# Editing a nanobody against a Porphyromonas SprT-like protein

The surface this nanobody covers is a set of β-strands and their adjoining loops on a SprT-like domain-containing protein from Porphyromonas. It mixes exposed aromatic and aliphatic side chains with charged ones, and it offers backbone groups for hydrogen bonding.

Target sequence: MIITTDILAERFEEYNKLYFDDELPTPDFFLLKSYSKLGMFRFIEIPSRRKIKYVKILISCYYDWTEEQLRSVLVHEMIHYYVERNYFHNGQPQHGELFTNKMNELNEKYDLNITVVTDIDKFKVAKGSPILPRIAAFFTTLRY

Starting nanobody (VHH): EVQLVESGGGLVQAGGSLRLSCVASGIDIEDHVLAWYRQPPGNERDWVATIGNTIKLYADSVKGRFTVSRDNAKNTLYLQMNSLEPEDTATYYCWDYDAKIWGQGTLVTVSS

Computed backbone of the complex, before any changes:
Amino acid sequence: MIITTDILAERFEEYNKLYFDDELPTPDFFLLKSYSKLGMFRFIEIPSRRKIKYVKILISCYYDWTEEQLRSVLVHEMIHYYVERNYFHNGQPQHGELFTNKMNELNEKYDLNITVVTDIDKFKVAKGSPILPRIAAFFTTLRY
Amino acid sequence: EVQLVESGGGLVQAGGSLRLSCVASGIDIEDHVLAWYRQPPGNERDWVATIGNTIKLYADSVKGRFTVSRDNAKNTLYLQMNSLEPEDTATYYCWDYDAKIWGQGTLVTVSS
């Protein structure tokens, strides 16, 4: 599947209802031009309100995702969203205990295949993507 | 070297229009969250508008009069200002939330 931001918004709404009790506010969606970064979650903190704003989710458009692969990558970023929204200023590493506990809960309850590590060779490159060396792929969460 | 450069400021009569531009260099802003701020004479910088990909947000004081937009191919952020009022007089700055940089500013003066 060649993703668009509309596809990301549609799948986010579906997965939010299925896995997150429809509690996650809709973020801004971007296509990420990267082979090494599969997905990214970014946000701005509002310390005075202990909240986050300008939340964005980015998914790589350099891969031709299967439905299962897209679900895995998008839900991975939604777990970051869940953690940062519910546990403001939590001090956790990106894939620390809060992330891992939520990931394991979802994987067990819904028979999902959410991971923190992946094999780059399992992904099909999208047509029109740049010819560049692909060494590794990873997930990242960036804040200020 | 990463830079934001504003342009399009000037003197305009009340009720007039201006379009501000902010050209980014040294970075690609396509997946960035960008904003316009303004600093009235003798005052602090106030938020004006923010643009992501699909989200545009405006301060209450400018809603319906100002439109933020972007042209990713030109690596440029815009602010279309219509129905200008003397209270809109300020130095206007662009801000990149992702790169954490300010532009140098462009002065807008609205005369009655």
């Amino acid at each position: 599947m060649i993703i668009t931001t509309d596809i990301l918004a549609e799948r986010f709404e579906e997965y939010n209802k299925l896995y997150f009790d429809d509690e996650l506010p809709t973020p801004d969606f971007f296509l990420l031009k990267s082979y090494s970064k599969l997905g990214m979650f970014r946000f701005i903190e509002i310390p005075s309100r202990r909240k986050i704003k300008y939340v964005k989710i980015l998914i790589s458009c350099y891969y031709d995702w299967t439905e299962e692969q897209l679900r895995s990558v998008l839900v991975h970023e939604m777990i970051h969203y869940y953690v940062e929204r519910n546990y403001f200023h939590n001090g956790q590493p990106q894939h620390g205990e809060l992330f891992t506990n939520k990931m394991n809960e979802l994987n067990e309850k819904y028979d999902l295949n959410i991971t923190v590590v992946t094999d780059i060779d399992k992904f099909k490159v999208a047509k029109g993507s740049p010819i560049l060396p692909r060494i590794a792929a990873f997930f990242t969460t960036l804040r200020y | 070297e990463v830079q934001l450069v504003e342009s399009g400021g000037g003197l305009v009569q009340a009720g007039g229009s201006l379009r501000l531009s902010c050209v980014a260099s040294g970075i690609d802003i396509e997946d960035h969250v960008l904003a316009w701020y303004r600093q009235p004479p003798g005052n602090e910088r106030d938020w004006v508008a923010t643009i992501g990909n699909t989200i545009k947000l405006y301060a209450d004081s400018v809603k319906g009069r100002f439109t933020v937009s972007r042209d990713n191919a030109k690596n440029t952020l815009y602010l279309q200002m219509n129905s200008l009022e003397p209270e809109d007089t300020a130095t206007y700055y662009c801000w990149d939330y992702d790169a954490k940089i300010w532009g140098q500013g462009t002065l807008v003066t609205v005369s009655s």

Numbering runs sequentially along each chain, without an antibody numbering scheme. Every structure here, and every gain, loss or lack of change, is a computational estimate rather than a measurement.

At the start, the binder's CDR1 lies against target F30, K33, Y54, K56 and L58. CDR2 hydrogen-bonds to target D28, F29 and Y54, while CDR3 reaches target R42, I44, Y54, K56 and Y144. All edits are in the binder, and each mutant is compared with the baseline, the best design up to that point.

## G52M

G52M is expected to be a much weaker binder than the starting design. Binder G52, in CDR2, only grazes target D28 and F30, and with methionine there the complex has no reliable model. Light contact need not mean spare room: glycine may be what lets the loop lie so close.

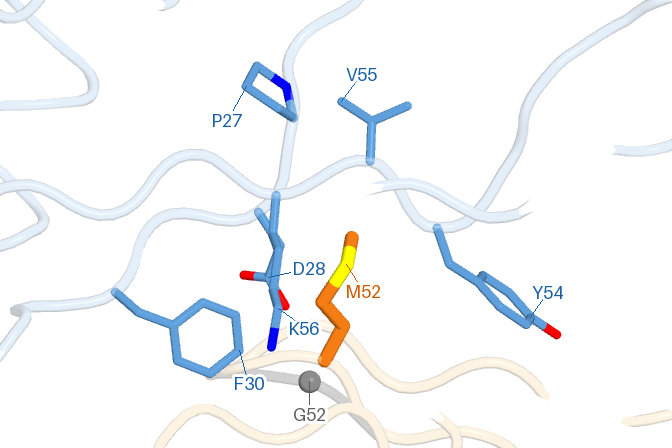
G52M overlaid on the baseline pose near target D28, F30 and Y54, with the old side chain in gray, the new one in orange and target residues in blue. Throughout, dashed lines are the polar contacts of just the one model drawn; a bond that most other predictions lack is treated as absent in the text.

## T50Y + G52D + N53Y

Predicted binding is far weaker with T50Y + G52D + N53Y. In the baseline's CDR2, T50 hydrogen-bonds to and rests against target Y54, while N53 bonds to target D28 and F29. Two large rings and a new charge leave no dependable pose, and the blame cannot be divided from this mutant alone.

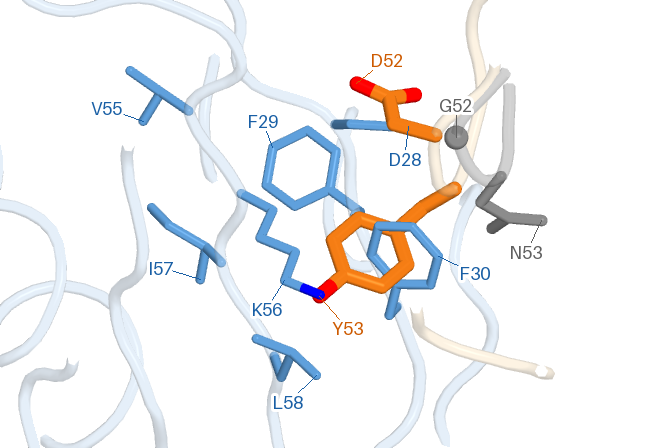
N53Y and G52D on the baseline pose, near target D28, F29, F30 and K56.

## H32L

H32L scores far below the baseline. Binder H32, in CDR1, has only marginal contact with target F30 and K56, so its contacts do not explain why leucine leaves the binding mode uncertain. The histidine may help shape the loop.

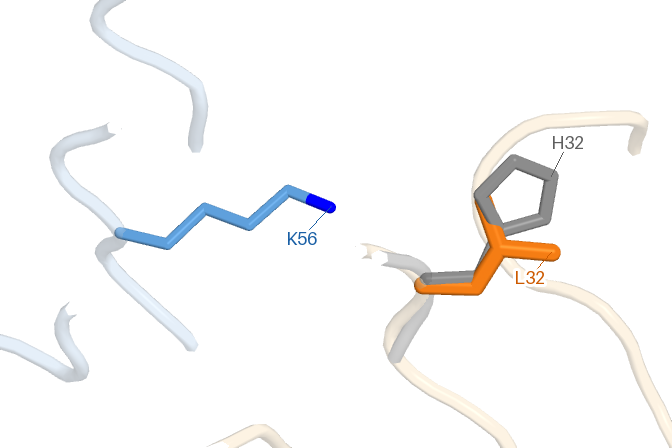
H32L on the baseline pose beside target K56.

## N53I

The predicted effect of N53I is strongly negative. Binder N53 makes a backbone hydrogen bond with target D28, bonds to the backbone of target F29 and lies against target F30. Isoleucine yields no trustworthy pose, plausibly because a branched hydrocarbon suits these polar backbone groups less well than an amide does.

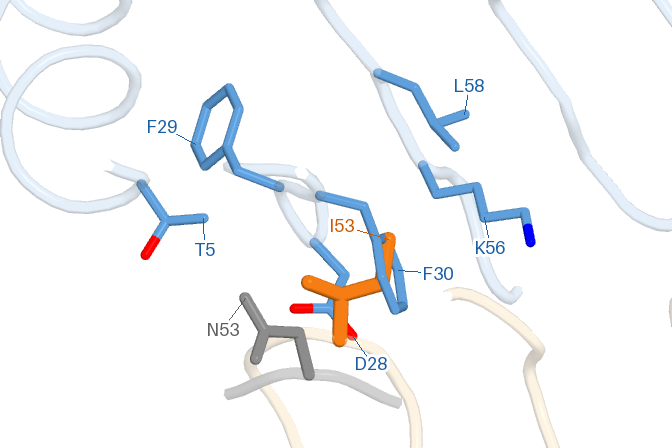
N53I on the baseline pose, with target D28, F29 and F30.

## G52P

With G52P, predicted affinity is much lower. The glycine's light touch on target D28 and F30 gives way to an unresolved placement. Proline removes a backbone NH and restricts rotation, which could distort CDR2.

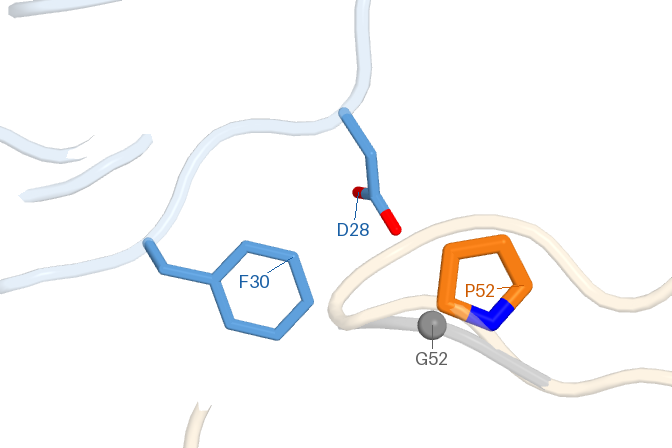
G52P on the baseline pose next to target D28 and F30.

## G52Y

G52Y is also expected to be a far weaker binder. A tyrosine might in principle stack on nearby target F30, but no convincing complex emerges. Three unlike replacements now suggest that the site needs glycine's small size or backbone freedom.

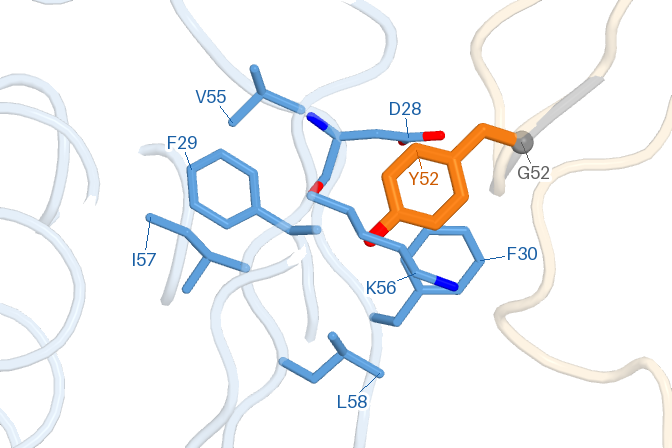
G52Y on the baseline pose among target D28, F30 and K56.

## H32Q + G52N + L57F

H32Q + G52N + L57F scores well below the baseline. Binder H32 and G52 barely meet the target, whereas L57, in CDR2, leans on target Y54. The mutant cannot be placed with confidence. Losing the glycine may be enough to account for that, so little can be concluded about the other edits.

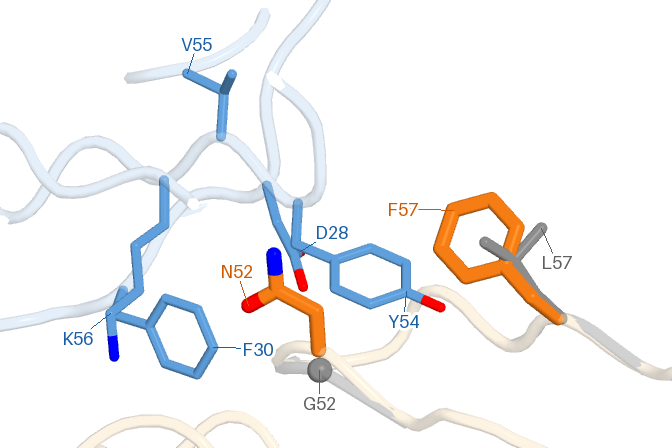
L57F and G52N on the baseline pose, near target D28, F30 and Y54.

## Y97R

Predicted binding is much weaker for Y97R. Binder Y97, in CDR3, nestles against target I44, Y54 and Y144, and arginine gives no credible pose. It probably fits poorly because it replaces a ring on a hydrophobic patch and brings positive charge near target R42 and K56.

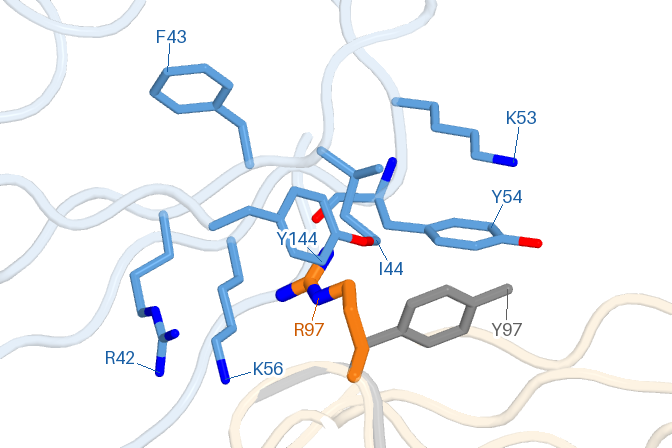
Y97R on the baseline pose, surrounded by target R42, I44, Y54, K56 and Y144.

## G52D

On its own, G52D has a large negative predicted effect. Where glycine skims target D28 and F30, aspartate leaves no reliable model. Repulsion from target D28 may contribute, but uncharged replacements fare badly too, so losing glycine is the likelier common cause.

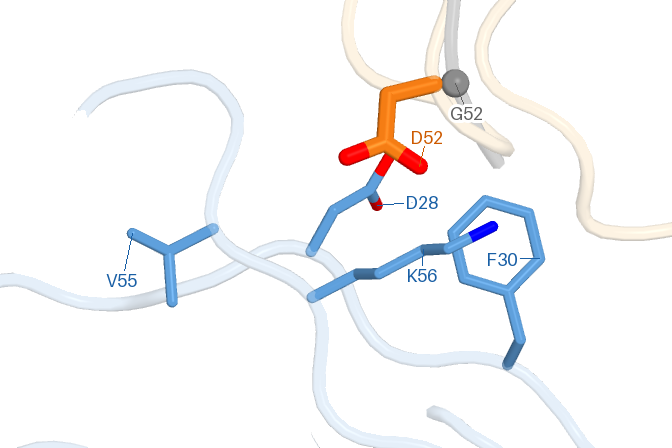
G52D on the baseline pose, close to target D28, F30 and K56.

## E30K + D31G + N53L

Predicted affinity is far lower for E30K + D31G + N53L. In the baseline's CDR1, E30 forms a salt bridge with target K33, and D31 touches target F30 and L58 and makes a backbone hydrogen bond with target K56. The mutant reverses one charge, deletes a packing side chain and removes the amide at binder position 53. Any of these could explain the lack of a dependable pose.

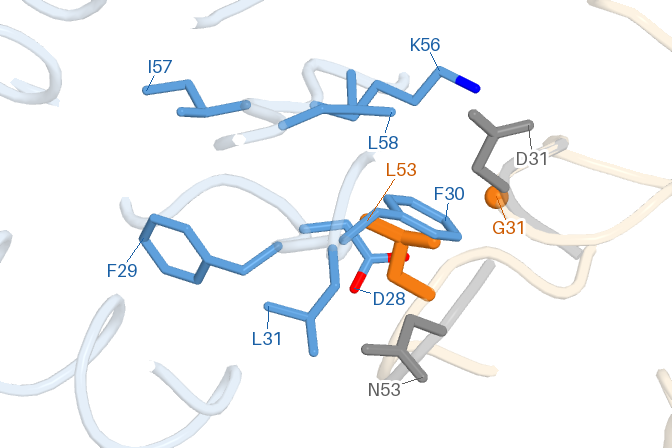
N53L and D31G on the baseline pose, near target D28, F29, F30 and L58.

## V33N

V33N is expected to be a much weaker binder. Binder V33, in CDR1, sits against target Y54 and K56, whose ring and long carbon chain suit a nonpolar partner. Asparagine gives no clear binding mode, perhaps because its amide is costly to bury there.

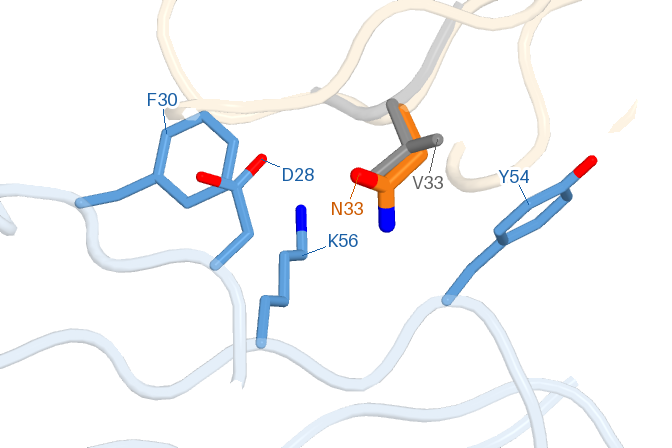
V33N on the baseline pose, facing target Y54 and K56.

## E30S + N53Q + Y97F

E30S + N53Q + Y97F scores above the baseline. Binder S30 gives up the salt bridge with target K33 and just brushes target F30. Binder Q53 loses the bond to target F29 but keeps the backbone bond with target D28, and it packs against that residue and target F30. Binder F97 retains target I44 and Y144 while leaving Y54.

Elsewhere, binder I55 gains contact with target P27 and a backbone hydrogen bond with target D28, and binder V33 reaches target Y144. Binder T50 lets go of target Y54, and binder D31 of target L58. The interface seems to have resettled, and no single edit can take the credit. All three carry forward into the new baseline.

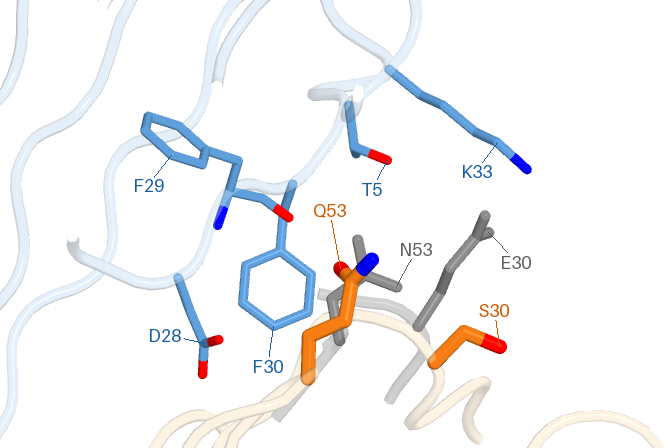
N53Q and E30S with target D28, F29, F30 and K33.

## I55K

Predicted binding is stronger with I55K. In CDR2, isoleucine lies against target P27, D28 and Y54. Lysine keeps the last two contacts and the backbone bond with target D28, and it adds a hydrogen bond to the backbone of target T26. Its carbon chain can still pack while its amine reaches a polar partner, a likely source of the gain.

Among other shifts, binder D28 forms a salt bridge with target K33, binder D31 regains target L58, and binder V33 trades target Y144 for I44. K55 joins the baseline.

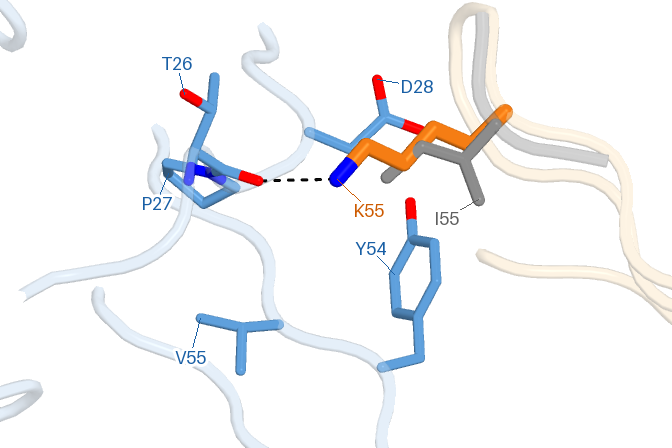
I55K beside target T26, P27, D28 and Y54.

## V33I

The predicted effect of V33I is strongly negative. Isoleucine meets the same target residues as valine, I44, Y54 and K56, while binder K55 loses its backbone bond with target D28. The extra carbon may nudge CDR2, but these contacts do not account for so large a drop.

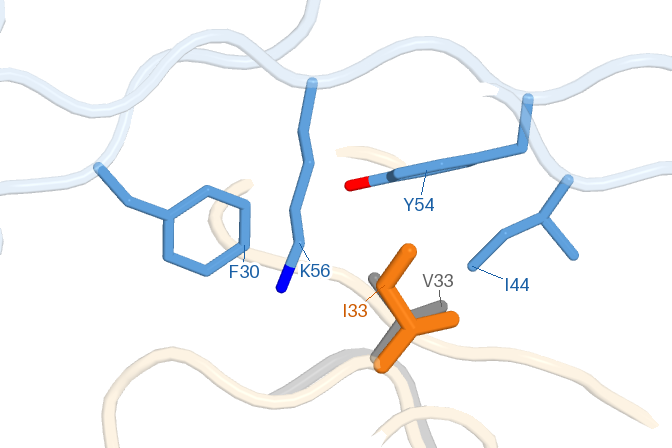
V33I against target I44, Y54 and K56.

## Q53N

Predicted affinity is higher with Q53N, which restores the original residue. Both amides allow the backbone bond with target D28 and contact with target F30, but the shorter asparagine also bonds to the backbone of target F29. That better fit probably explains the gain, and it suggests that the earlier triple mutant improved despite N53Q. The baseline now carries E30S + I55K + Y97F.

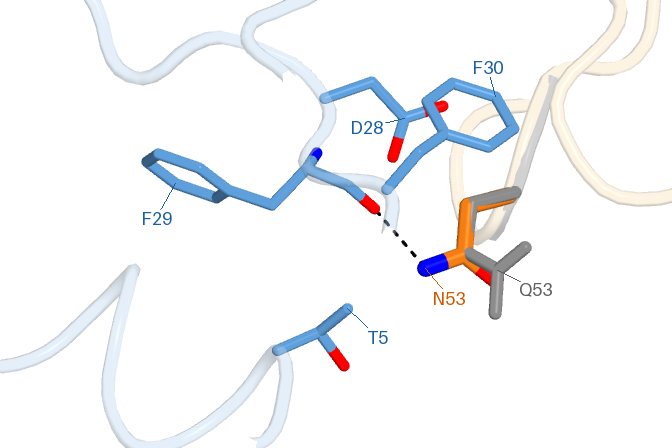
Q53N alongside target D28, F29 and F30.

## S30D

S30D leaves predicted binding about the same. Serine barely reaches target F30 and K33, whereas aspartate forms a salt bridge with that lysine. Ion pairs at an exposed edge often add little, and binder D28 already pairs with target K33. The baseline keeps S30.

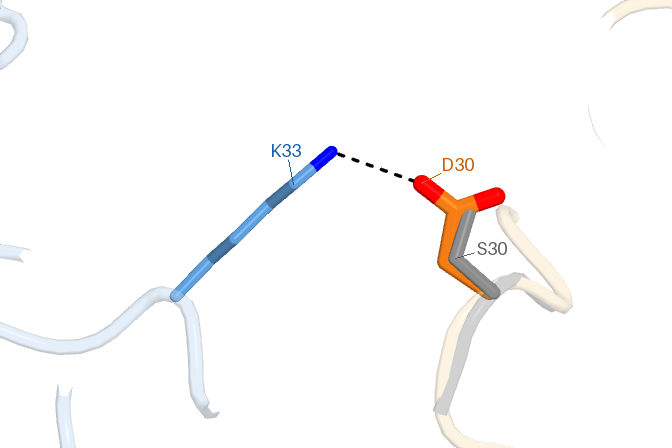
S30D near target K33.

## S30E + V33I + L57Y

S30E + V33I + L57Y scores about level with the baseline. Binder E30 pairs with target K33 as binder D28 releases it, and I33 adds target F30 to its contacts. Binder Y57 settles against target I46, I52 and Y54, which leucine only grazes. Binder K55, D98 and K100 gain packing on target P27, R42 and Y144, respectively.

Binder K55 again loses its backbone bond with target D28, this time with no net penalty. The cost of V33I therefore seems to depend on context, though what offsets it here is unclear. None of these edits is kept.

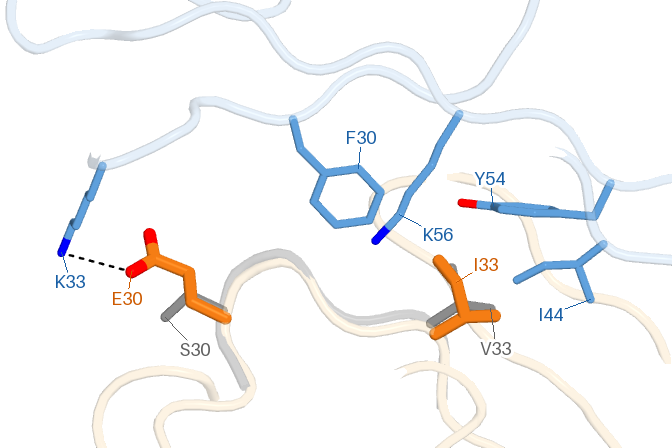
V33I and S30E with target F30, K33, I44, Y54 and K56.

## N53Y

N53Y is expected to be a far weaker binder. Asparagine's bonds with target D28 and F29 and its contact with target F30 give way to an uncertain pose. Tyrosine can hydrogen-bond, but its ring is probably too bulky for a site that suits a compact amide.

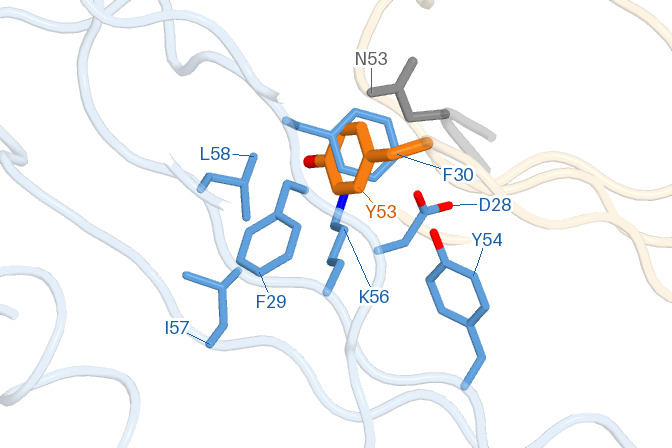
N53Y on the baseline pose, near target D28, F29 and F30.

## The final design

The best design overall carries E30S + I55K + Y97F. Its predicted binding is far stronger than the starting nanobody's, and its interface is modelled with confidence.

Final sequence: EVQLVESGGGLVQAGGSLRLSCVASGIDISDHVLAWYRQPPGNERDWVATIGNTKKLYADSVKGRFTVSRDNAKNTLYLQMNSLEPEDTATYYCWDFDAKIWGQGTLVTVSS

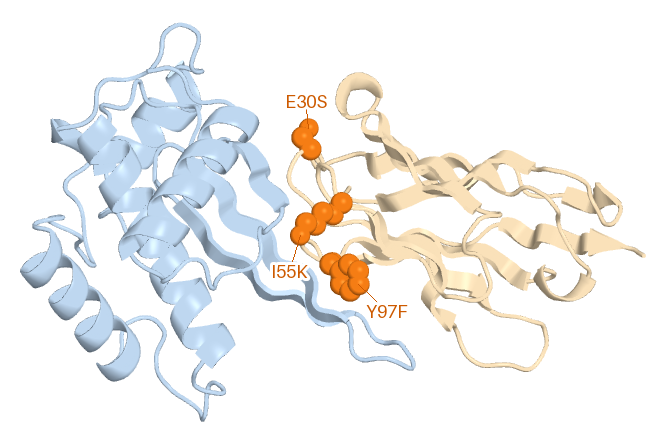
The final complex, with the target in pale blue, the binder in pale orange and the side chains that differ from the start as orange spheres.

## What this target wants from a binder

The predictions favor a CDR2 that fits closely along target T26 to F30. That means glycine at binder position 52, asparagine at 53 ahead of glutamine, and lysine at 55 to reach the backbone of target T26. Binder T54, never edited, adds hydrogen bonds with target D28.

The target's hydrophobic surface is best met by valine at binder position 33, against target I44, Y54 and K56, and by an aromatic ring at 97, where the final phenylalanine touches target I44 and P47. Binder Y37, W47 and T50 extend this packing over target I46, P47, S48 and I52. Binder D31 rests on target F30 and L58, while binder D98 and D28 supply acids for target R42 and K56 and for target K33, respectively. A further acid at binder position 30 brings no predicted gain.

The models argue against any of the tested replacements for binder G52, and against hydrophobic or bulky residues at 53, leucine at 32 and arginine at 97. At binder position 33, they disfavor asparagine, and also isoleucine as a lone edit.